# Mutating a nanobody against a C-type lysozyme inhibitor domain-containing protein

The target, a C-type lysozyme inhibitor domain-containing protein from Rhodobacterales: MCRLILTLIFLTTPLGATPVDGVYDGFDCTAPVSDQRVMIQGDQLIYYESSCRLTDPQTVEGWEGATLYWANCRGEGQDWRERTLLMTRMGGDLIVIGDGWAERYAPCLNQQQGAD

The starting nanobody, numbered sequentially along its chain: EVQLVESGGGLVQPGGSLRLSCAASGFTVSTYGMAWFRQAPGKEREGVSGINSGDGYTYYADSVKGRFTISSDNAKNTVYLQMNSLRPEDTAVYYCARARHGHVNLLEDYLFSYWGKGTLVTVSS

Folding the sequences together gives this model.
Amino acid sequence: MCRLILTLIFLTTPLGATPVDGVYDGFDCTAPVSDQRVMIQGDQLIYYESSCRLTDPQTVEGWEGATLYWANCRGEGQDWRERTLLMTRMGGDLIVIGDGWAERYAPCLNQQQGAD
Amino acid sequence: EVQLVESGGGLVQPGGSLRLSCAASGFTVSTYGMAWFRQAPGKEREGVSGINSGDGYTYYADSVKGRFTISSDNAKNTVYLQMNSLRPEDTAVYYCARARHGHVNLLEDYLFSYWGKGTLVTVSS
Repeated sequence: MCRLILTLIFLTTPLGATPVDGVYDGFDCTAPVSDQRVMIQGDQLIYYESSCRLTDPQTVEGWEGATLYWANCRGEGQDWRERTLLMTRMGGDLIVIGDGWAERYAPCLNQQQGAD
Repeated sequence: EVQLVESGGGLVQPGGSLRLSCAASGFTVSTYGMAWFRQAPGKEREGVSGINSGDGYTYYADSVKGRFTISSDNAKNTVYLQMNSLRPEDTAVYYCARARHGHVNLLEDYLFSYWGKGTLVTVSS
């Protein structure tokens, strides 16, 4: 008598903390234009005068909501590559840390619609 | 168009004082990190002092701590550098710069994206 036990194993890969897509601002979400407006859209981190493609995500053990990336950036006539730490949670501030700088951006919940 | 225009440079005796101004246009000073750099003849440009957006945190190169004070007047969209107890080694062209970000803790050229044309300070007996 052969009992076939099919055990369905759901492989839950620990997802690194990924940035929550959205519009964020370090000053005033209600302003129609802001130099401190930041957008996260997939692997894109978009600043007022530059944009970065985020690659090679690394989670930070014991630090939920934080992910370290290589940011491949372009703007102001330059290309550069830098390590960038992003921390965010749904409904919370976006914290971005680079070598020699750090910023906090508030989510702009009414600014979530995509471009045209 | 982003512009930074320095003024207030000149000739001053050792031990004297001078105040530099940086008039900014095309952006709001209080939303960015702002700094002063200087370049003496034949030397690399070096950071002098910075001021962050928001809380207005200020920081200084070791060589100027206690003698120089950075400040801003947001109503005038202007950043200042008060220079006291001036020494001959403070002789340089002084540049105003705007950072890419609002909160910066290093006076390194790569963190600053816009620069003025500079104002000359000469400290000589």

All structures and binding effects described here are computed predictions, not measurements.

1. The binder's Asn105, in CDR3, lies against the target's Gly100 and shares a backbone hydrogen bond with it. What does Asn105→Phe do? The mutation is predicted to strengthen binding, and this design becomes the current lead. Phe105 keeps both contacts and also reaches the target's Trp101 and Ala102, so the ring probably helps by covering more nonpolar surface.

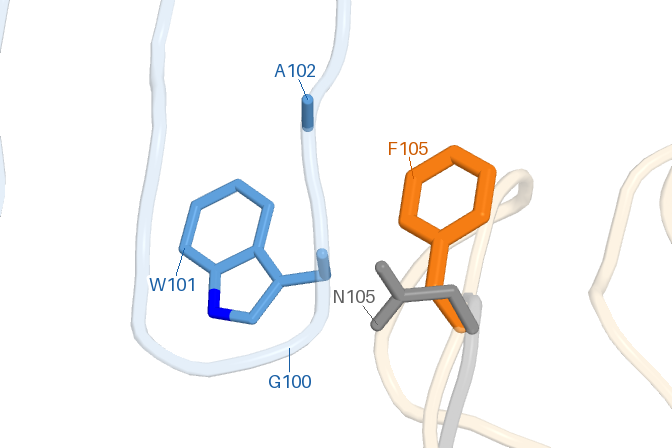
Asn105→Phe beside the target's Gly100, Trp101 and Ala102, with the old side chain in gray, the new one in orange and target residues in blue. Throughout, dashed lines are the polar contacts of just the one model drawn; some don't hold up in repeat predictions, and the text doesn't count them.

2. In CDR3, the binder's Arg100 forms a salt bridge with the target's Glu76, hydrogen-bonds to Gln78 and rests on Trp80. How does Arg100→Ile compare? It scores below the current lead. Isoleucine keeps only the Trp80 contact, and the binder's Phe105 loses touch with the target's Ala102. The missing polar interactions are the likely cost.

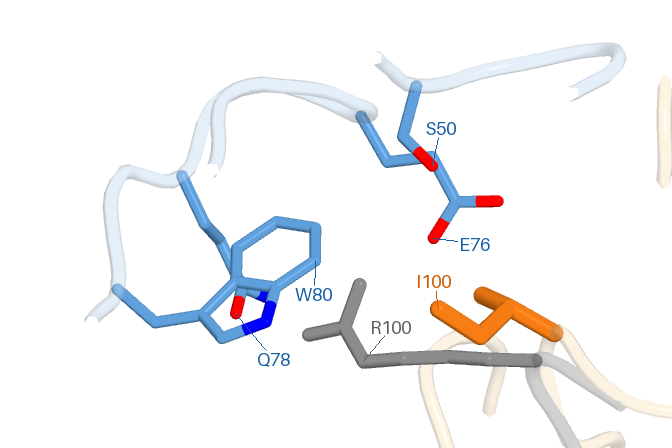
Arg100→Ile with the target's Ser50, Glu76, Gln78 and Trp80.

3. The binder's Phe105 covers the target's Gly100, Trp101 and Ala102. Does Phe105→Asp help or hurt? It is expected to hurt. The complex can no longer be modelled with confidence, so no new contacts can be described. A negative charge may be poorly suited to this largely nonpolar patch.

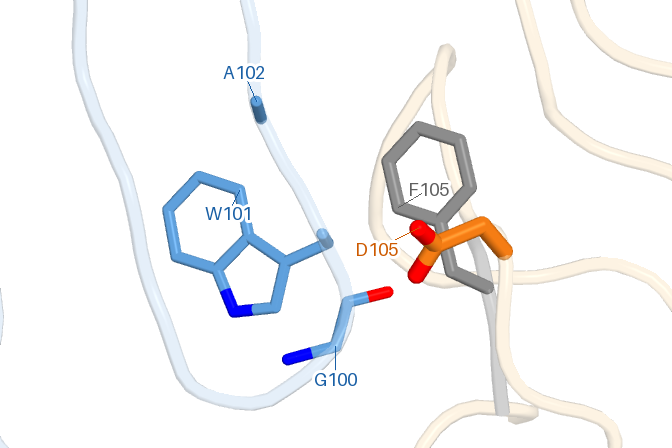
Phe105→Asp near the target's Gly100, Trp101 and Ala102.

4. What about Phe105→Leu, which offers the same three target residues a different hydrophobic side chain? Weaker binding is predicted, and Phe105 stays. Again no reliable pose emerges, leaving the cause uncertain, although the result suggests that hydrophobicity alone does not replace the broad, flat ring.

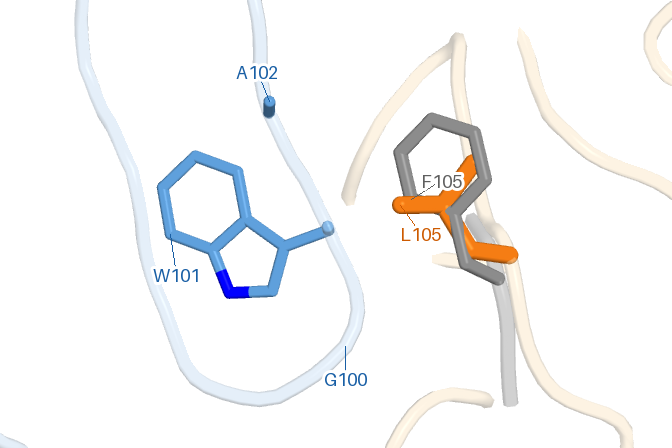
Phe105→Leu near the target's Gly100, Trp101 and Ala102.

5. The binder's Arg100 still engages the target's Glu76, Gln78 and Trp80. How does Arg100→Tyr fare, with its ring and hydroxyl? This design scores below the current lead. Tyr100 finds no lasting contact with the target. The site seems to suit arginine's long, flexible, charged side chain better than a rigid ring.

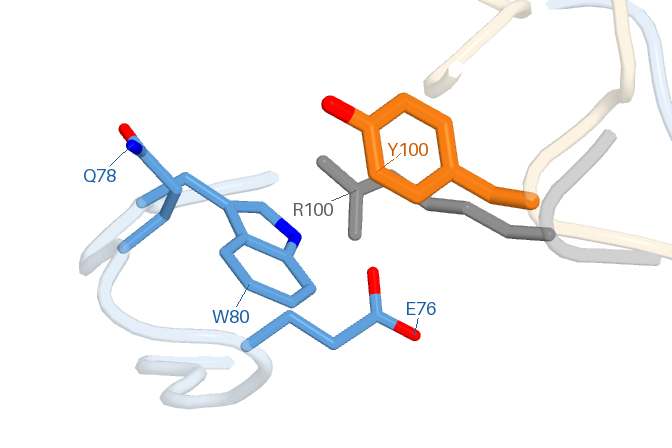
Tyr replacing Arg100, with the target's Glu76, Gln78 and Trp80.

6. The binder's Tyr114, late in CDR3, leans on the target's Glu76 in the current lead. What follows from Tyr114→Arg? Binding is predicted to strengthen, and the mutation is carried forward. Arg114 stays against Glu76 and forms salt bridges with both it and the target's Glu49. A positive charge plausibly complements this acidic pair better than a neutral ring.

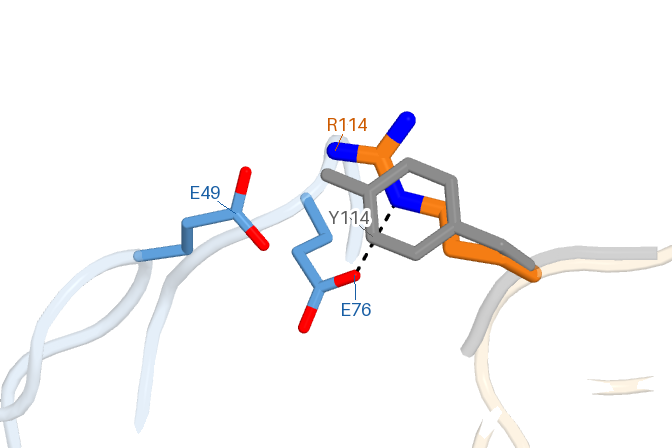
Tyr114→Arg beside the target's Glu49 and Glu76.

7. The binder's Leu106, in CDR3, touches the target's Gly100. What is the effect of Leu106→Trp? It scores above the current lead and joins Phe105 and Arg114 in the design. Trp106 lies across the target's Asp99 as well as Gly100. Glycine leaves the backbone exposed, which probably gives the wide indole ring a good surface to rest on.

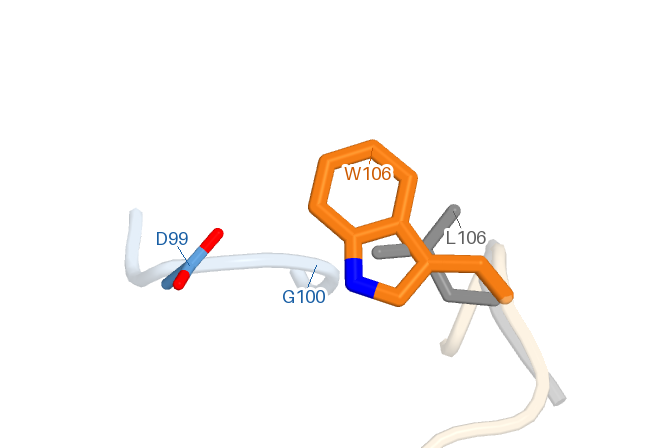
Leu106→Trp beside the target's Asp99 and Gly100.

8. In CDR1, the binder's Gly33 has no consistent contact with the target. What happens with Gly33→Phe? The mutation is expected to hurt and is dropped. Phe33 does not engage the target either, so the contacts leave the result unexplained. The added bulk might disturb the binder's own loops.

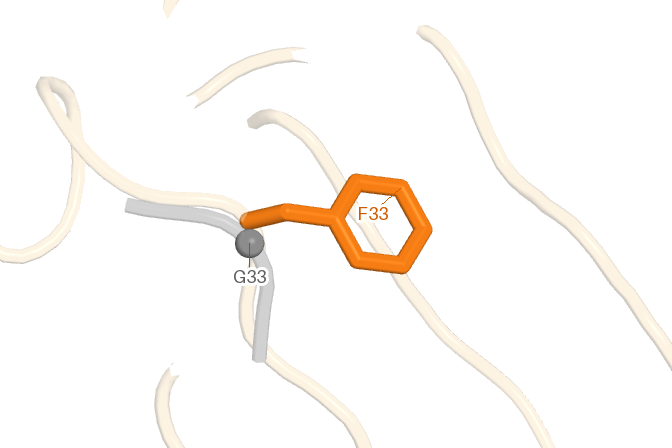
Gly33→Phe, with no target residue close enough to be drawn.

9. The binder's His101, in CDR3, nestles against the target's Tyr47, Trp101 and Glu103. How does His101→Met compare? It is predicted to weaken binding greatly. Methionine still meets the two aromatic residues but loses Glu103. Histidine's flat, polar ring may suit a site that is both aromatic and acidic in a way that a flexible nonpolar chain cannot.

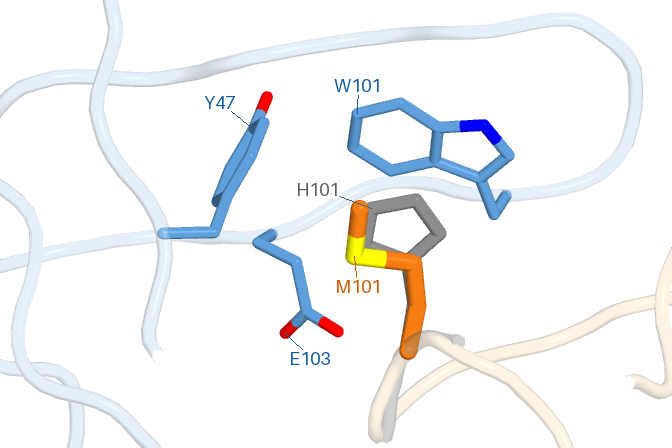
His101→Met with the target's Tyr47, Trp101 and Glu103.

10. The binder's Trp106 spans the target's Asp99 and Gly100. Does Trp106→Asn raise or lower predicted binding? It lowers it, so tryptophan remains. Asn106 only grazes Gly100. Both asparagine and leucine cover less of this target loop than tryptophan does, which suggests that contact area matters here.

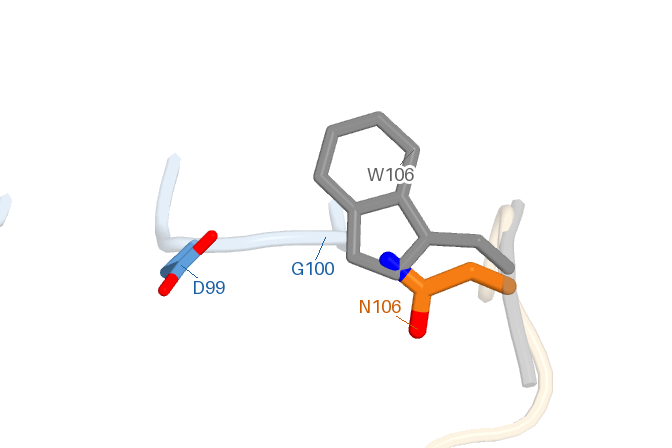
Trp106→Asn near the target's Asp99 and Gly100.

11. At the base of CDR3, the binder's Arg98 forms salt bridges with the target's Glu49 and Glu76. What does Arg98→Ser do? The design scores far below the current lead. Ser98 makes no stable target contact. The binder's Tyr32 also leaves the target's Asp35, and the binder's Ser113 loses its hydrogen bond to Glu76. Arg98 therefore appears both to pair charges and to steady neighboring contacts.

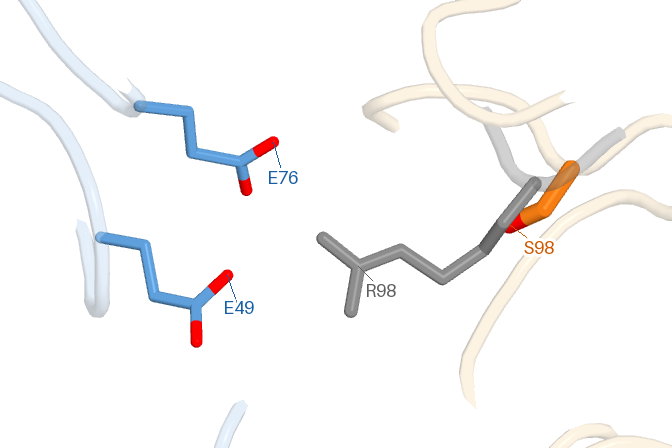
Arg98→Ser with the target's Glu49 and Glu76.

12. The binder's Tyr32, in CDR1, sits against the target's Asp35. How does Tyr32→Leu fare? Predicted binding weakens, and tyrosine is kept. Leu32 still touches Asp35, so the contacts give no clear reason. A ring with a hydroxyl may simply be a better neighbor for an acidic residue.

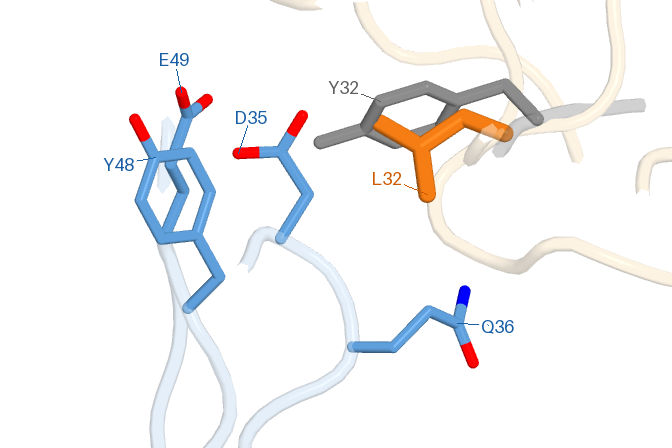
Tyr32→Leu with the target's Asp35, Gln36, Tyr48 and Glu49.

13. In CDR3, the binder's Leu111 rests on the target's Gly100 and Trp101. What comes of Leu111→Tyr? It is expected to hurt badly. Tyr111 keeps Gly100 and adds packing and a hydrogen bond with the target's Asp99, but it gives up Trp101, while the binder's Trp106 loses Asp99. In CDR1, Thr28 gains a backbone hydrogen bond to the target's Asp35, and Thr31 settles against the target's Gln36. The larger ring apparently shifts the fit, and the new contacts do not repay the lost packing.

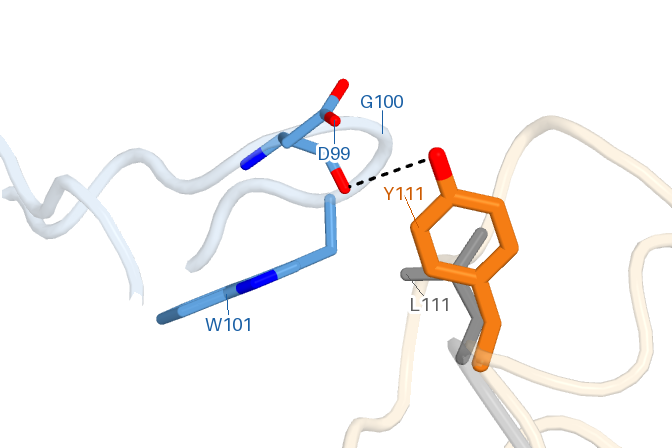
Leu111→Tyr with the target's Asp99, Gly100 and Trp101.

14. The binder's Arg114 pairs with the target's Glu49 and Glu76. With Trp106 now present, what does the reversal Arg114→Tyr do? It scores below the current lead, so arginine stays. Tyrosine merely brushes the two glutamates. This agrees with step 6 and supports the inference that positive charge is what helps here.

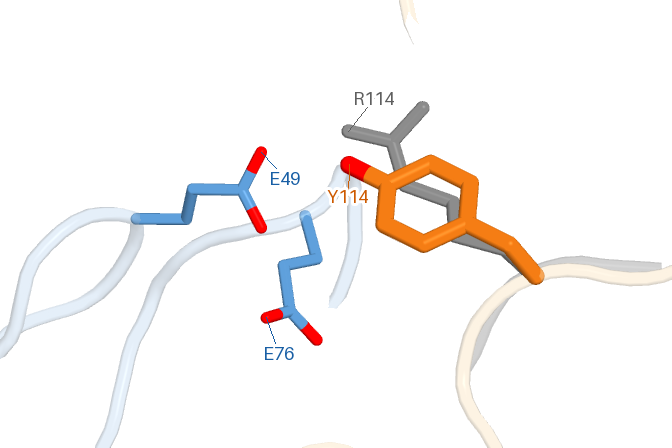
Arg114→Tyr beside the target's Glu49 and Glu76.

15. In the current lead, the binder's Arg100 hydrogen-bonds to the target's Gln78 and lies on Trp80. What is the effect of Arg100→Gly? A large loss of binding strength is predicted. Gly100 of the binder holds no target contact, its His101 loses the target's Tyr47, and its Ser113 loses the bond to Glu76. Removing the side chain probably loosens CDR3 beyond this one position.

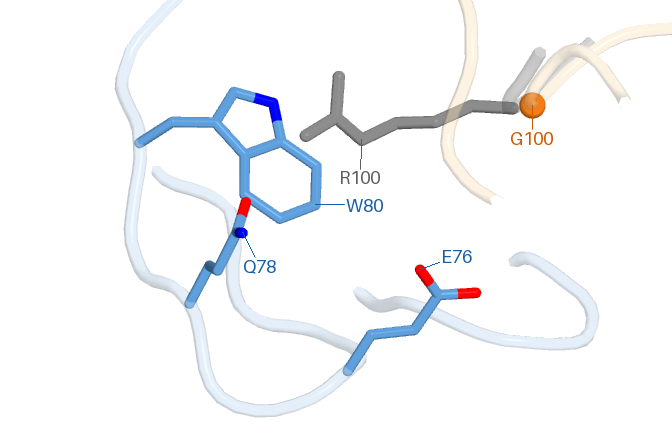
Arg100→Gly with the target's Glu76, Gln78 and Trp80.

16. The binder's Phe105 now covers the target's Gly100 and Trp101 and retains its backbone hydrogen bond to Gly100. How does Phe105→Gly compare? It scores far below the current lead and is discarded. The backbone bond survives but the packing disappears, pointing to the ring as an important contributor, although glycine's flexibility may add to the loss.

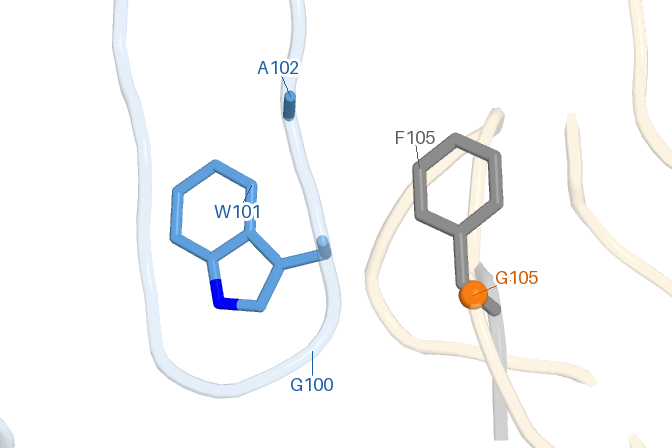
Phe105→Gly near the target's Gly100, Trp101 and Ala102.

The best design overall comes from step 7 and carries Asn105→Phe + Leu106→Trp + Tyr114→Arg. It scores far above the starting nanobody, with an interface modelled at moderate confidence.

Its sequence: EVQLVESGGGLVQPGGSLRLSCAASGFTVSTYGMAWFRQAPGKEREGVSGINSGDGYTYYADSVKGRFTISSDNAKNTVYLQMNSLRPEDTAVYYCARARHGHVFWLEDYLFSRWGKGTLVTVSS

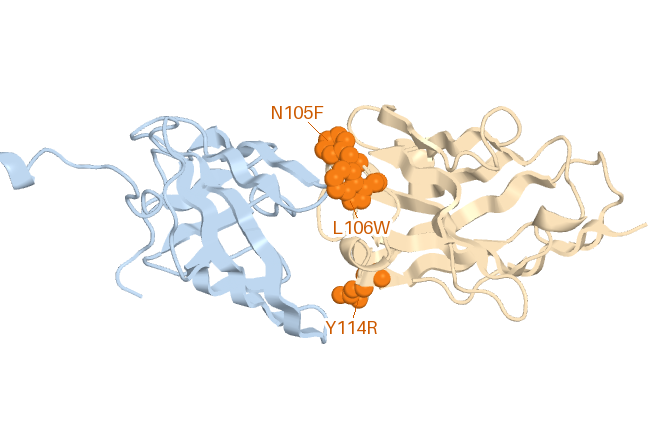
The whole final complex, with the target in pale blue, the binder in pale orange and the side chains that differ from the start as orange spheres.

The predictions favor a binder that works mainly through CDR3 and brings positive charge to the target's Glu49 and Glu76, with arginine at binder positions 98 and 114. They also favor Arg100 against the target's Gln78 and Trp80, and His101 among its Tyr47, Trp101 and Glu103. Along the target's stretch from Asp99 to Trp101, the preferred side chains are aromatic at binder positions 105 and 106, namely Phe and Trp, with the smaller Leu at 111. In CDR1, Tyr32 is preferred beside the target's Asp35.

The final model also has hydrogen bonds from the binder's Gly102 and His103 to the target's Ala102–Glu103 strand, from Thr31 to Asp35 and Gln36, from Tyr110 to Asp99 and from Ser113 to Glu76, though these binder positions are untested.

The predictions argue against replacing the three arginines with neutral residues, shrinking the rings at 105 and 106, or adding bulk at 33 and 111. The largest expected losses come from stripping the side chain at 98, 100 or 105, from methionine at 101, and from tyrosine at 111, even though that tyrosine adds hydrogen bonds.